The target is the type IV secretion protein Rhs from a Planctomycetia bacterium, possibly just one domain of it. Its site is a broad surface of β-strands and their connecting loops, mixing aliphatic, aromatic and charged side chains.

Target sequence: MFATVSFTYDDRGRLIHEERMVSSGPSPEYDLAYAYDQAGNRLMKIDAINELETAYVYDVDDPETYASGNNMLEYTTVWDVGSESSVLVSTMWYDYGDDALGQSDRNGNPTRIVTETAADPGVYSATHFVYDKAQRVWLKRSGCG

The starting binder is a 63-residue miniprotein that lays two helices across this surface: MEEEYEKLQKKLAEFNQSLDPVVKKARSSGDPEEIFIALNAFSQKHLKDREEIKALMEELDKR

In silico complex, binder last:
């Protein structure tokens, strides 16, 4: 028994499809598709196995000197599309302020990611990140609120 | 093929531009359930656009 992971890229070298097939199975273990804007920002992810669609939304209020490409990811929305209509199942918000040590990350890495799900509106799960100079996560902490 | 790629780019940008003000308004309401209500209504209103985006992504994957 063995597995094959397949990758497809667009003409600009960006990943647009990946799937994992196990030799014994009739269908993929995962099947993910992606789409991008002209600047290379990921805008959409489709998870065909779990029937989920993710929209990626960037801060459009900063068009200026942040490098081409160009806005930092602000939030995502995840939708269950397994029925005739799509329903929102979660949101994820990305913060880039000071970390738990009071240090800002100037490389565009998030210092906090906050998730809310449809099962518990108003209940937030937060993951906090602190980076060293090599951009590695030094401290990761998760919790509600 | 490039024409289809550009069409996908345009449809995605338009979808996100339509989505963002709905999200921002719902979040500013102070009601934690509002984002789920508003975005479920948004999804119904934009179902055709989502289907077109998905179809374009599948078409480009086949080449």
């Amino acid at each position: 028994m063995f597995a094959t992971v397949s990758f497809t890229y667009d003409d600009r070298g960006r990943l647009i499809h990946e799937e994992r097939m196990v030799s014994s199975g009739p269908s993929p273990e995962y099947d993910l598709a992606y789409a991008y804007d002209q600047a290379g920002n990921r805008l959409m992810k489709i998870d065909a196995i779990n029937e989920l669609e993710t929209a990626y939304v960037y801060d459009v209020d900063d068009p200026e000197t942040y490098a081409s490409g160009n806005n930092m990811l602000e939030y995502t929305t995840v939708w269950d599309v397994g029925s005739e209509s799509s329903v929102l199942v979660s949101t994820m918000w990305y913060d880039y302020g000071d970390d738990a040590l009071g240090q800002s990350d100037r490389n565009g890495n998030p210092t906090r990611i906050v998730t809310e799900t449809a099962a518990d509106p108003g209940v937030y799960s937060a993951t906090h990140f602190v980076y060293d100079k090599a951009q590695r996560v030094w401290l990761k902490r998760s919790g509600c609120g | 093929m490039e024409e289809e790629y550009e069409k996908l780019q345009k449809k995605l940008a338009e979808f996100n531009q339509s989505l963002d003000p709905v999200v921002k308004k719902a979040r500013s309401s102070g009601d934690p359930e509002e984002i789920f209500i508003a975005l479920n209504a948004f999804s119904q209103k934009h179902l055709k656009d989502r289907e077109e985006i998905k179809a374009l992504m599948e078409e480009l994957d086949k080449r």

All structures and binding outcomes here are computer predictions, not measurements. Swaps are made in the binder, on the best design so far, called the working design.

The first variant has asparagine in place of Gln44, isoleucine in place of Asp61 and glutamine in place of Arg63. Predicted binding is improved, and this becomes the working design. Asp61 touched only target His17, while isoleucine also reaches target Ile16, plausibly a better match for a nonpolar neighbour. Asn44 gives up a hydrogen bond to target Ser85, and position 63 makes no lasting contact either way.

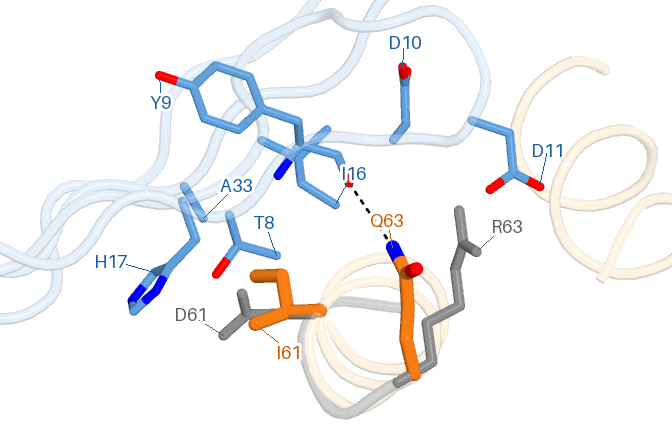
Isoleucine in place of Asp61 and glutamine in place of Arg63, with target Ile16 and His17; old side chains are gray, new ones orange and target residues blue. Only one of the repeated predictions is pictured each time, with dashes for its possible hydrogen bonds; the description keeps to bonds found in a majority of the models.

Phenylalanine in place of Arg27, histidine in place of Phe36 and isoleucine in place of Met57 are predicted to be very damaging. No reliable complex emerges, so the new contacts are unknown. Phe36 had covered target Leu88, Glu116, Thr117, Ala118 and Pro121, and Met57 had lain across target Ala33, Tyr34, Ala35 and Ile46.

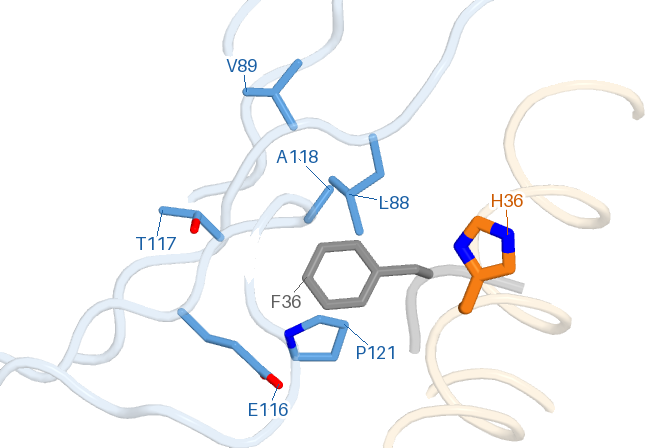
Histidine in place of Phe36, overlaid on the earlier pose, near target Leu88, Ala118 and Pro121.

With aspartate in place of Leu12, arginine in place of Phe36 and tyrosine in place of Arg50, predicted binding is sharply reduced. The binder shifts: Asp12 loses target Met44, Arg36 finds no stable partner, and Tyr50 cannot keep the salt bridge to target Glu53. Charges probably suit the two largely nonpolar patches poorly.

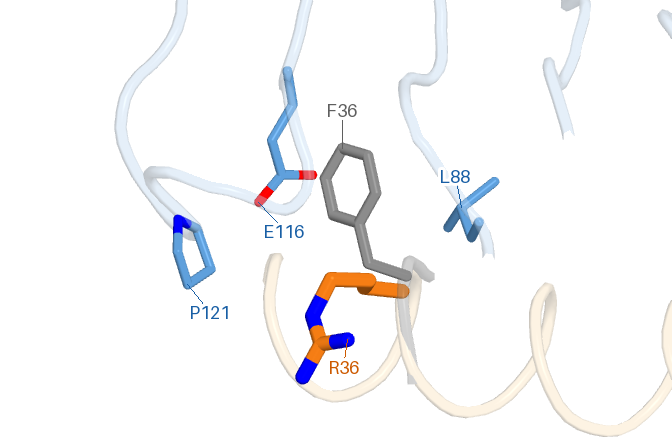
Arginine in place of Phe36, with the old binder overlaid on the new pose, near target Leu88, Glu116 and Pro121.

A variant with isoleucine in place of Leu12, histidine in place of Lys24, leucine in place of Phe36 and lysine in place of Arg50 comes out far behind in the prediction. Its placement is uncertain. Though mostly conservative, the swaps remove both an aromatic ring and the lysine paired with target Glu74.

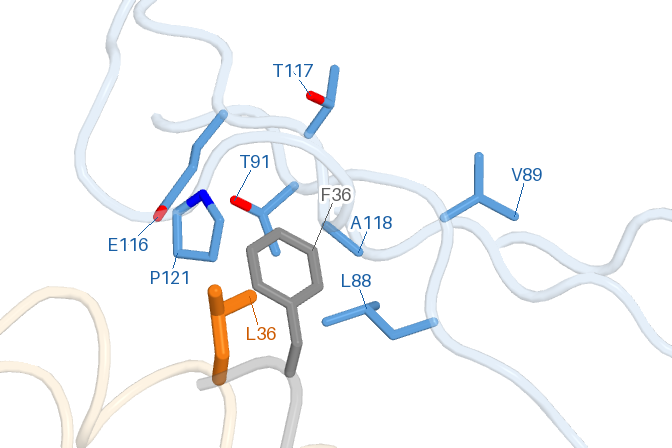
Leucine in place of Phe36, near target Leu88, Ala118 and Pro121.

Isoleucine in place of Gln17, leucine in place of Arg27 and glutamine in place of Lys54 are expected to reduce affinity greatly. The old side chains rested on target Tyr66, Trp93 and Ile46, respectively. Without a dependable structure, it is unclear which change matters.

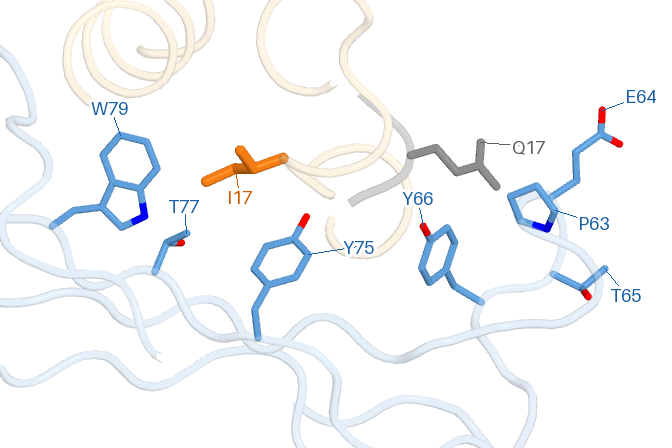
Isoleucine in place of Gln17, overlaid on the earlier pose, near target Pro63 and Tyr66.

Putting glycine in place of Gln9, histidine in place of Phe36 and glutamate in place of Asn44 is predicted to be very harmful. Glu44 gains a hydrogen bond to target Ser85, but Gly9 loses those to the backbone of target Tyr36 and Gln38. The smaller, more polar His36 keeps only target Leu88 and Ala118.

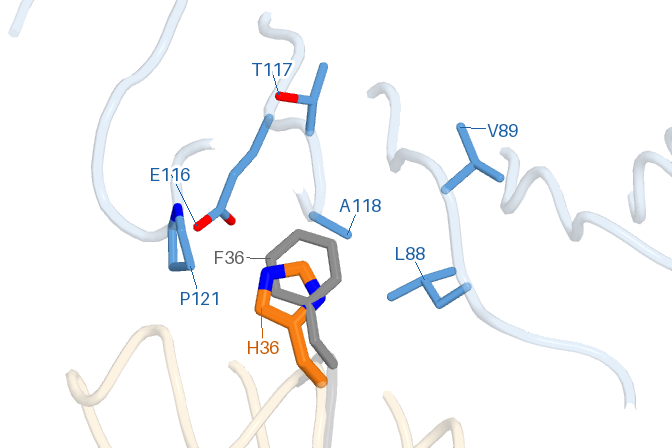
Histidine in place of Phe36, beside target Leu88, Ala118 and Pro121.

Predicted binding is much reduced by asparagine in place of Gln9, leucine in place of Val23 and tryptophan in place of Arg27. The binder's position is unresolved. Asparagine may be too short for glutamine's hydrogen bonds, and the other two may fit poorly around target Trp93.

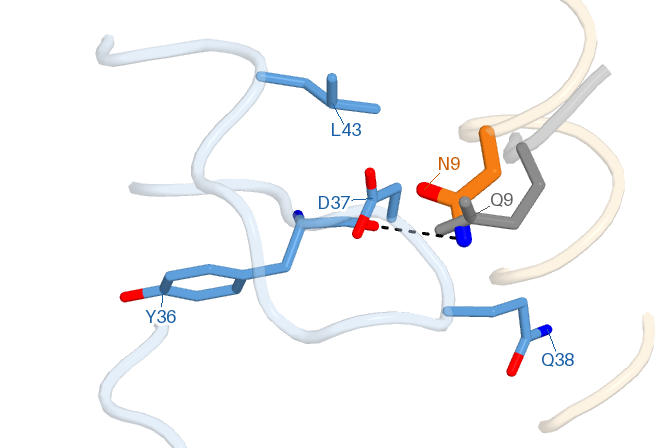
Asparagine in place of Gln9, near target Tyr36, Asp37 and Gln38.

Tyrosine in place of Ala13, phenylalanine in place of Asn16, threonine in place of Phe36 and valine in place of Leu60 come out well behind in the prediction. The new rings find packing, Tyr13 on target Tyr66 and Phe16 on target Leu43 and Ala55. However, Asn16's hydrogen bond to the target Tyr56 backbone disappears, and little Thr36 holds only target Ala118. Val60, like leucine, merely grazes target Ile16.

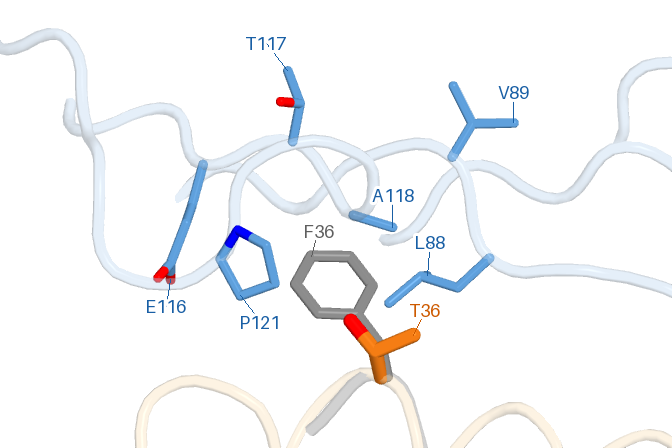
Threonine in place of Phe36, near target Leu88, Ala118 and Pro121.

Glutamate in place of Asn16, arginine in place of Gln17, isoleucine in place of Leu19 and serine in place of Leu39 are predicted to be highly damaging. No trustworthy arrangement is found. Glutamate cannot donate a hydrogen bond as asparagine can, and serine is probably too small to replace leucine against target Trp79 and Leu88.

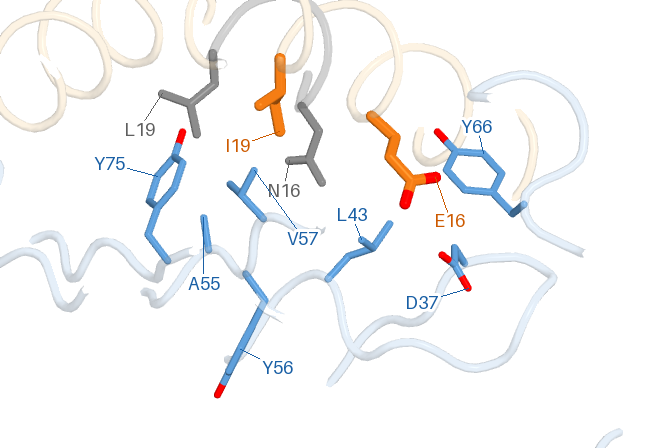
Glutamate in place of Asn16 and isoleucine in place of Leu19, near target Ala55, Tyr56 and Val57.

With leucine in place of Phe36, leucine in place of Ser43 and arginine in place of Leu47, predicted binding is reduced. Leu43 packs against target Trp79 and Leu88, and Arg47 hydrogen-bonds to the target Glu84 backbone. These gains apparently fail to offset the losses: Leu36 reaches only target Leu88 and Ala118, and binder Leu39 leaves target Trp79.

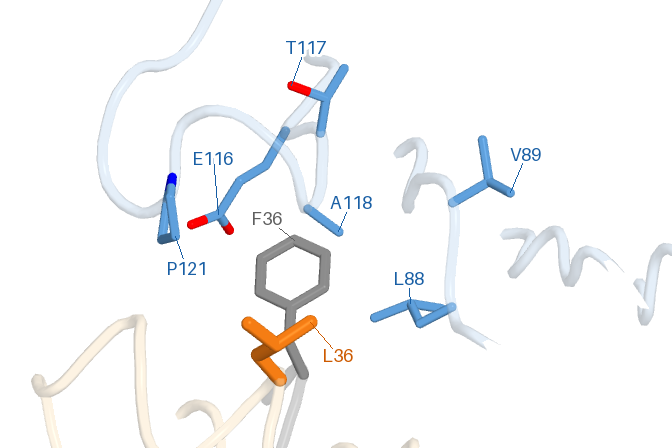
Leucine in place of Phe36, beside target Leu88, Glu116 and Ala118.

Phenylalanine in place of Leu39, phenylalanine in place of Leu47 and leucine in place of Ile61 are expected to reduce affinity substantially. The complex is too uncertain to interpret. Leu39 sat against target Trp79 and Leu88, and Ile61 against target Ile16 and His17, so shape may matter even among hydrophobic residues.

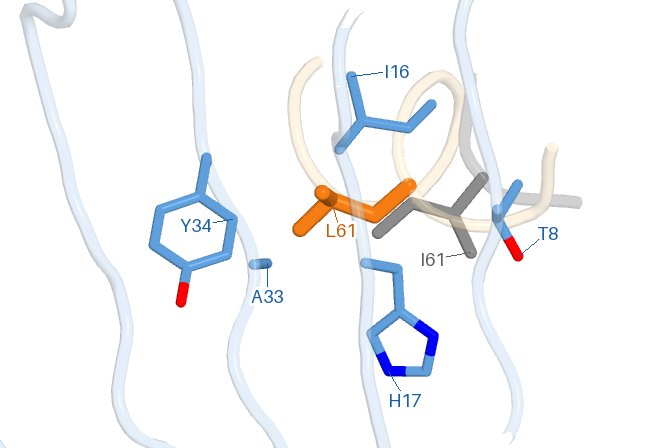
Leucine in place of Ile61, overlaid on the earlier pose, near target Ile16 and His17.

Aspartate in place of Glu6, valine in place of Leu12, histidine in place of Val23 and tyrosine in place of Ser43 are predicted to be advantageous, and all four pass into the working design. Val12 keeps target Leu43 and Met44 and adds Ala35. His23 preserves the packing on target Tyr75 and Trp93 while hydrogen-bonding to Tyr75. Tyr43 still touches target Trp79 and Ser86, and its hydroxyl bonds to target Glu53. Asp6 has no steady partner. Rings with polar groups seem to suit this mixed surface, though no swap can be credited alone.

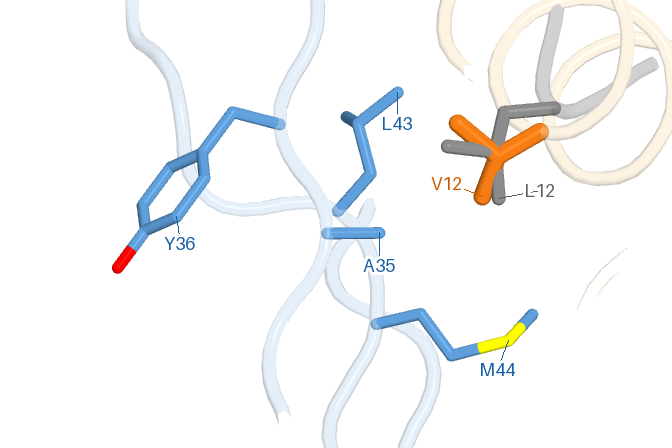
Valine in place of Leu12, beside target Ala35, Leu43 and Met44.

The variant with tyrosine in place of Asn16, leucine in place of His23, tyrosine in place of Phe36 and phenylalanine in place of Leu39 falls far behind in the prediction. The binder moves, and hydrogen bonds go from position 16 to the target backbone and from position 23 to target Tyr75. Tyr36 retains only target Leu88, while Phe39 trades that residue for target Thr77.

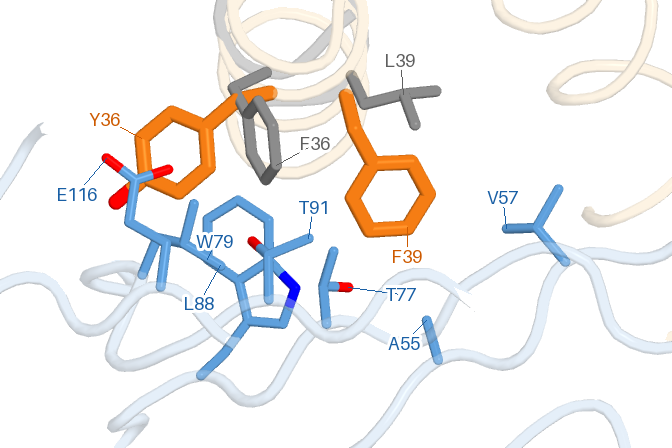
Tyrosine in place of Phe36 and phenylalanine in place of Leu39, with the old binder overlaid on the new pose, near target Thr77, Trp79 and Leu88.

Arginine in place of Phe36, tryptophan in place of Asn40 and phenylalanine in place of Arg50 are predicted to be severely harmful. No convincing binding mode appears. Besides Phe36's packing, the swaps put at stake Asn40's hydrogen bond to the target Leu88 backbone and Arg50's salt bridge to target Glu53.

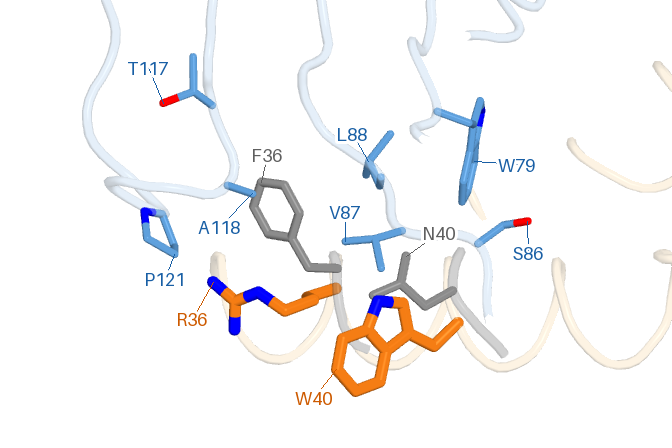
Arginine in place of Phe36 and tryptophan in place of Asn40, overlaid on the earlier pose, near target Val87, Leu88 and Pro121.

Valine in place of Ala13, tyrosine in place of Gln17 and phenylalanine in place of Ile35 leave predicted binding essentially unchanged, and are not kept. Each adds packing: Val13 on target Asp37, Leu43 and Pro63, Tyr17 on target Val60 and Pro63, and Phe35 on target Leu88 and Thr91. Tyr17 also bonds to the target Tyr58 backbone. Lost hydrogen bonds from binder Gln9 and His23 may cancel these gains.

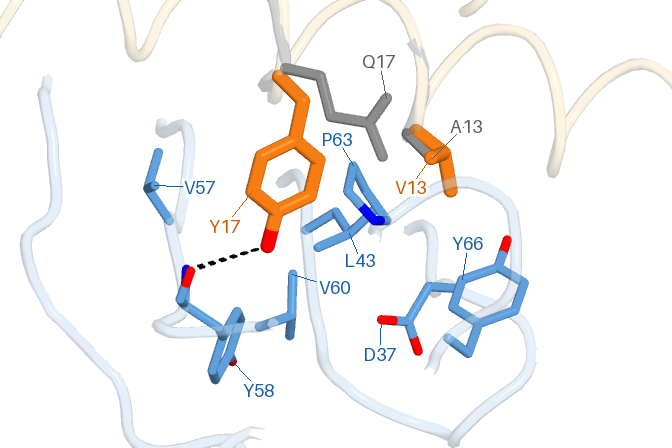
Tyrosine in place of Gln17 and valine in place of Ala13, near target Leu43, Tyr58 and Pro63.

With glutamate in place of Asp20, phenylalanine in place of Arg27 and methionine in place of Glu33, predicted binding is greatly reduced. Glu20 loses the hydrogen bond to target Tyr75. Phe27 still packs on target Trp93 but cannot reproduce arginine's salt bridge to target Glu116 or hydrogen bond to target Tyr124, suggesting that packing alone is insufficient here. Met33 keeps target Pro121.

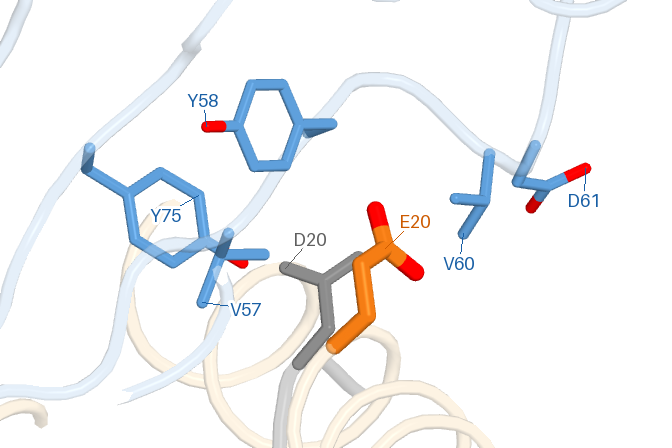
Glutamate in place of Asp20, near target Val57 and Tyr75.

Isoleucine in place of Val12, lysine in place of Gln17, phenylalanine in place of Pro32 and arginine in place of Lys54 are expected to reduce affinity heavily. Ile12 loses target Ala35, Lys17 finds no partner, and Phe32 leaves target Pro121 and Gly122 for Glu116. Arg54 preserves the salt bridge to target Glu53. Binder Gln9 and Asn16 each lose a hydrogen bond, so small changes in fit may spread along the helix.

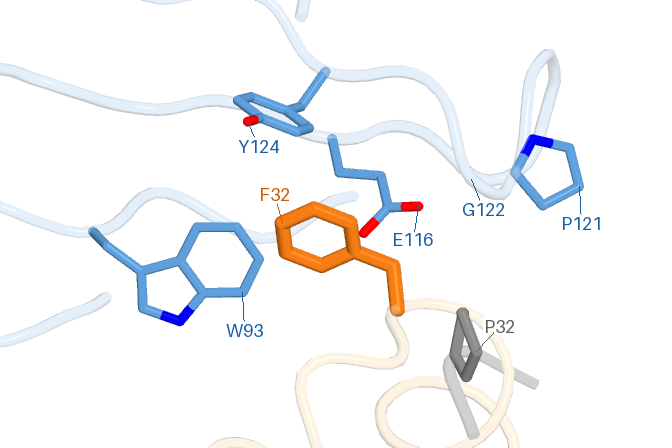
Phenylalanine in place of Pro32, near target Glu116, Pro121 and Gly122.

The best design overall carries Asp6, Val12, His23, Tyr43, Asn44, Ile61 and Gln63. It comes out far ahead of the start in the prediction, with a confidently modelled interface: MEEEYDKLQKKVAEFNQSLDPVHKKARSSGDPEEIFIALNAFYNKHLKDREEIKALMEELIKQ

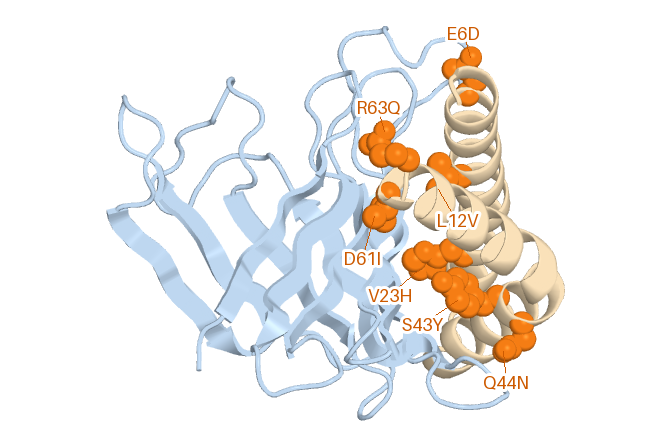
The final complex, with the target pale blue, the binder pale orange and side chains that differ from the start as orange spheres.

For this target, the predictions favor well-fitted nonpolar side chains with polar anchors between them. On the first helix, that means compact Val12 against target Ala35, Leu43 and Met44, hydrogen-bonding amides at 9 and 16, Asp20 and His23 at target Tyr75, and positive Lys24 and Arg27 facing target Glu74 and Glu116. On the second, it means Pro32 and Phe36 at the target's Pro121 loop, Leu39 against target Trp79 and Leu88, and Asn40 on the target backbone. Tyr43, Arg50 and Lys54 surround target Glu53, while hydrophobic Met57 and Ile61 cover the target strands near Ala33 and Ile16.

The predictions argue against replacing Phe36 or Arg27, since every variant that does so falls behind, and against trading polar anchors for hydrophobic bulk. Because swaps always come in groups, these preferences remain inferences about individual positions.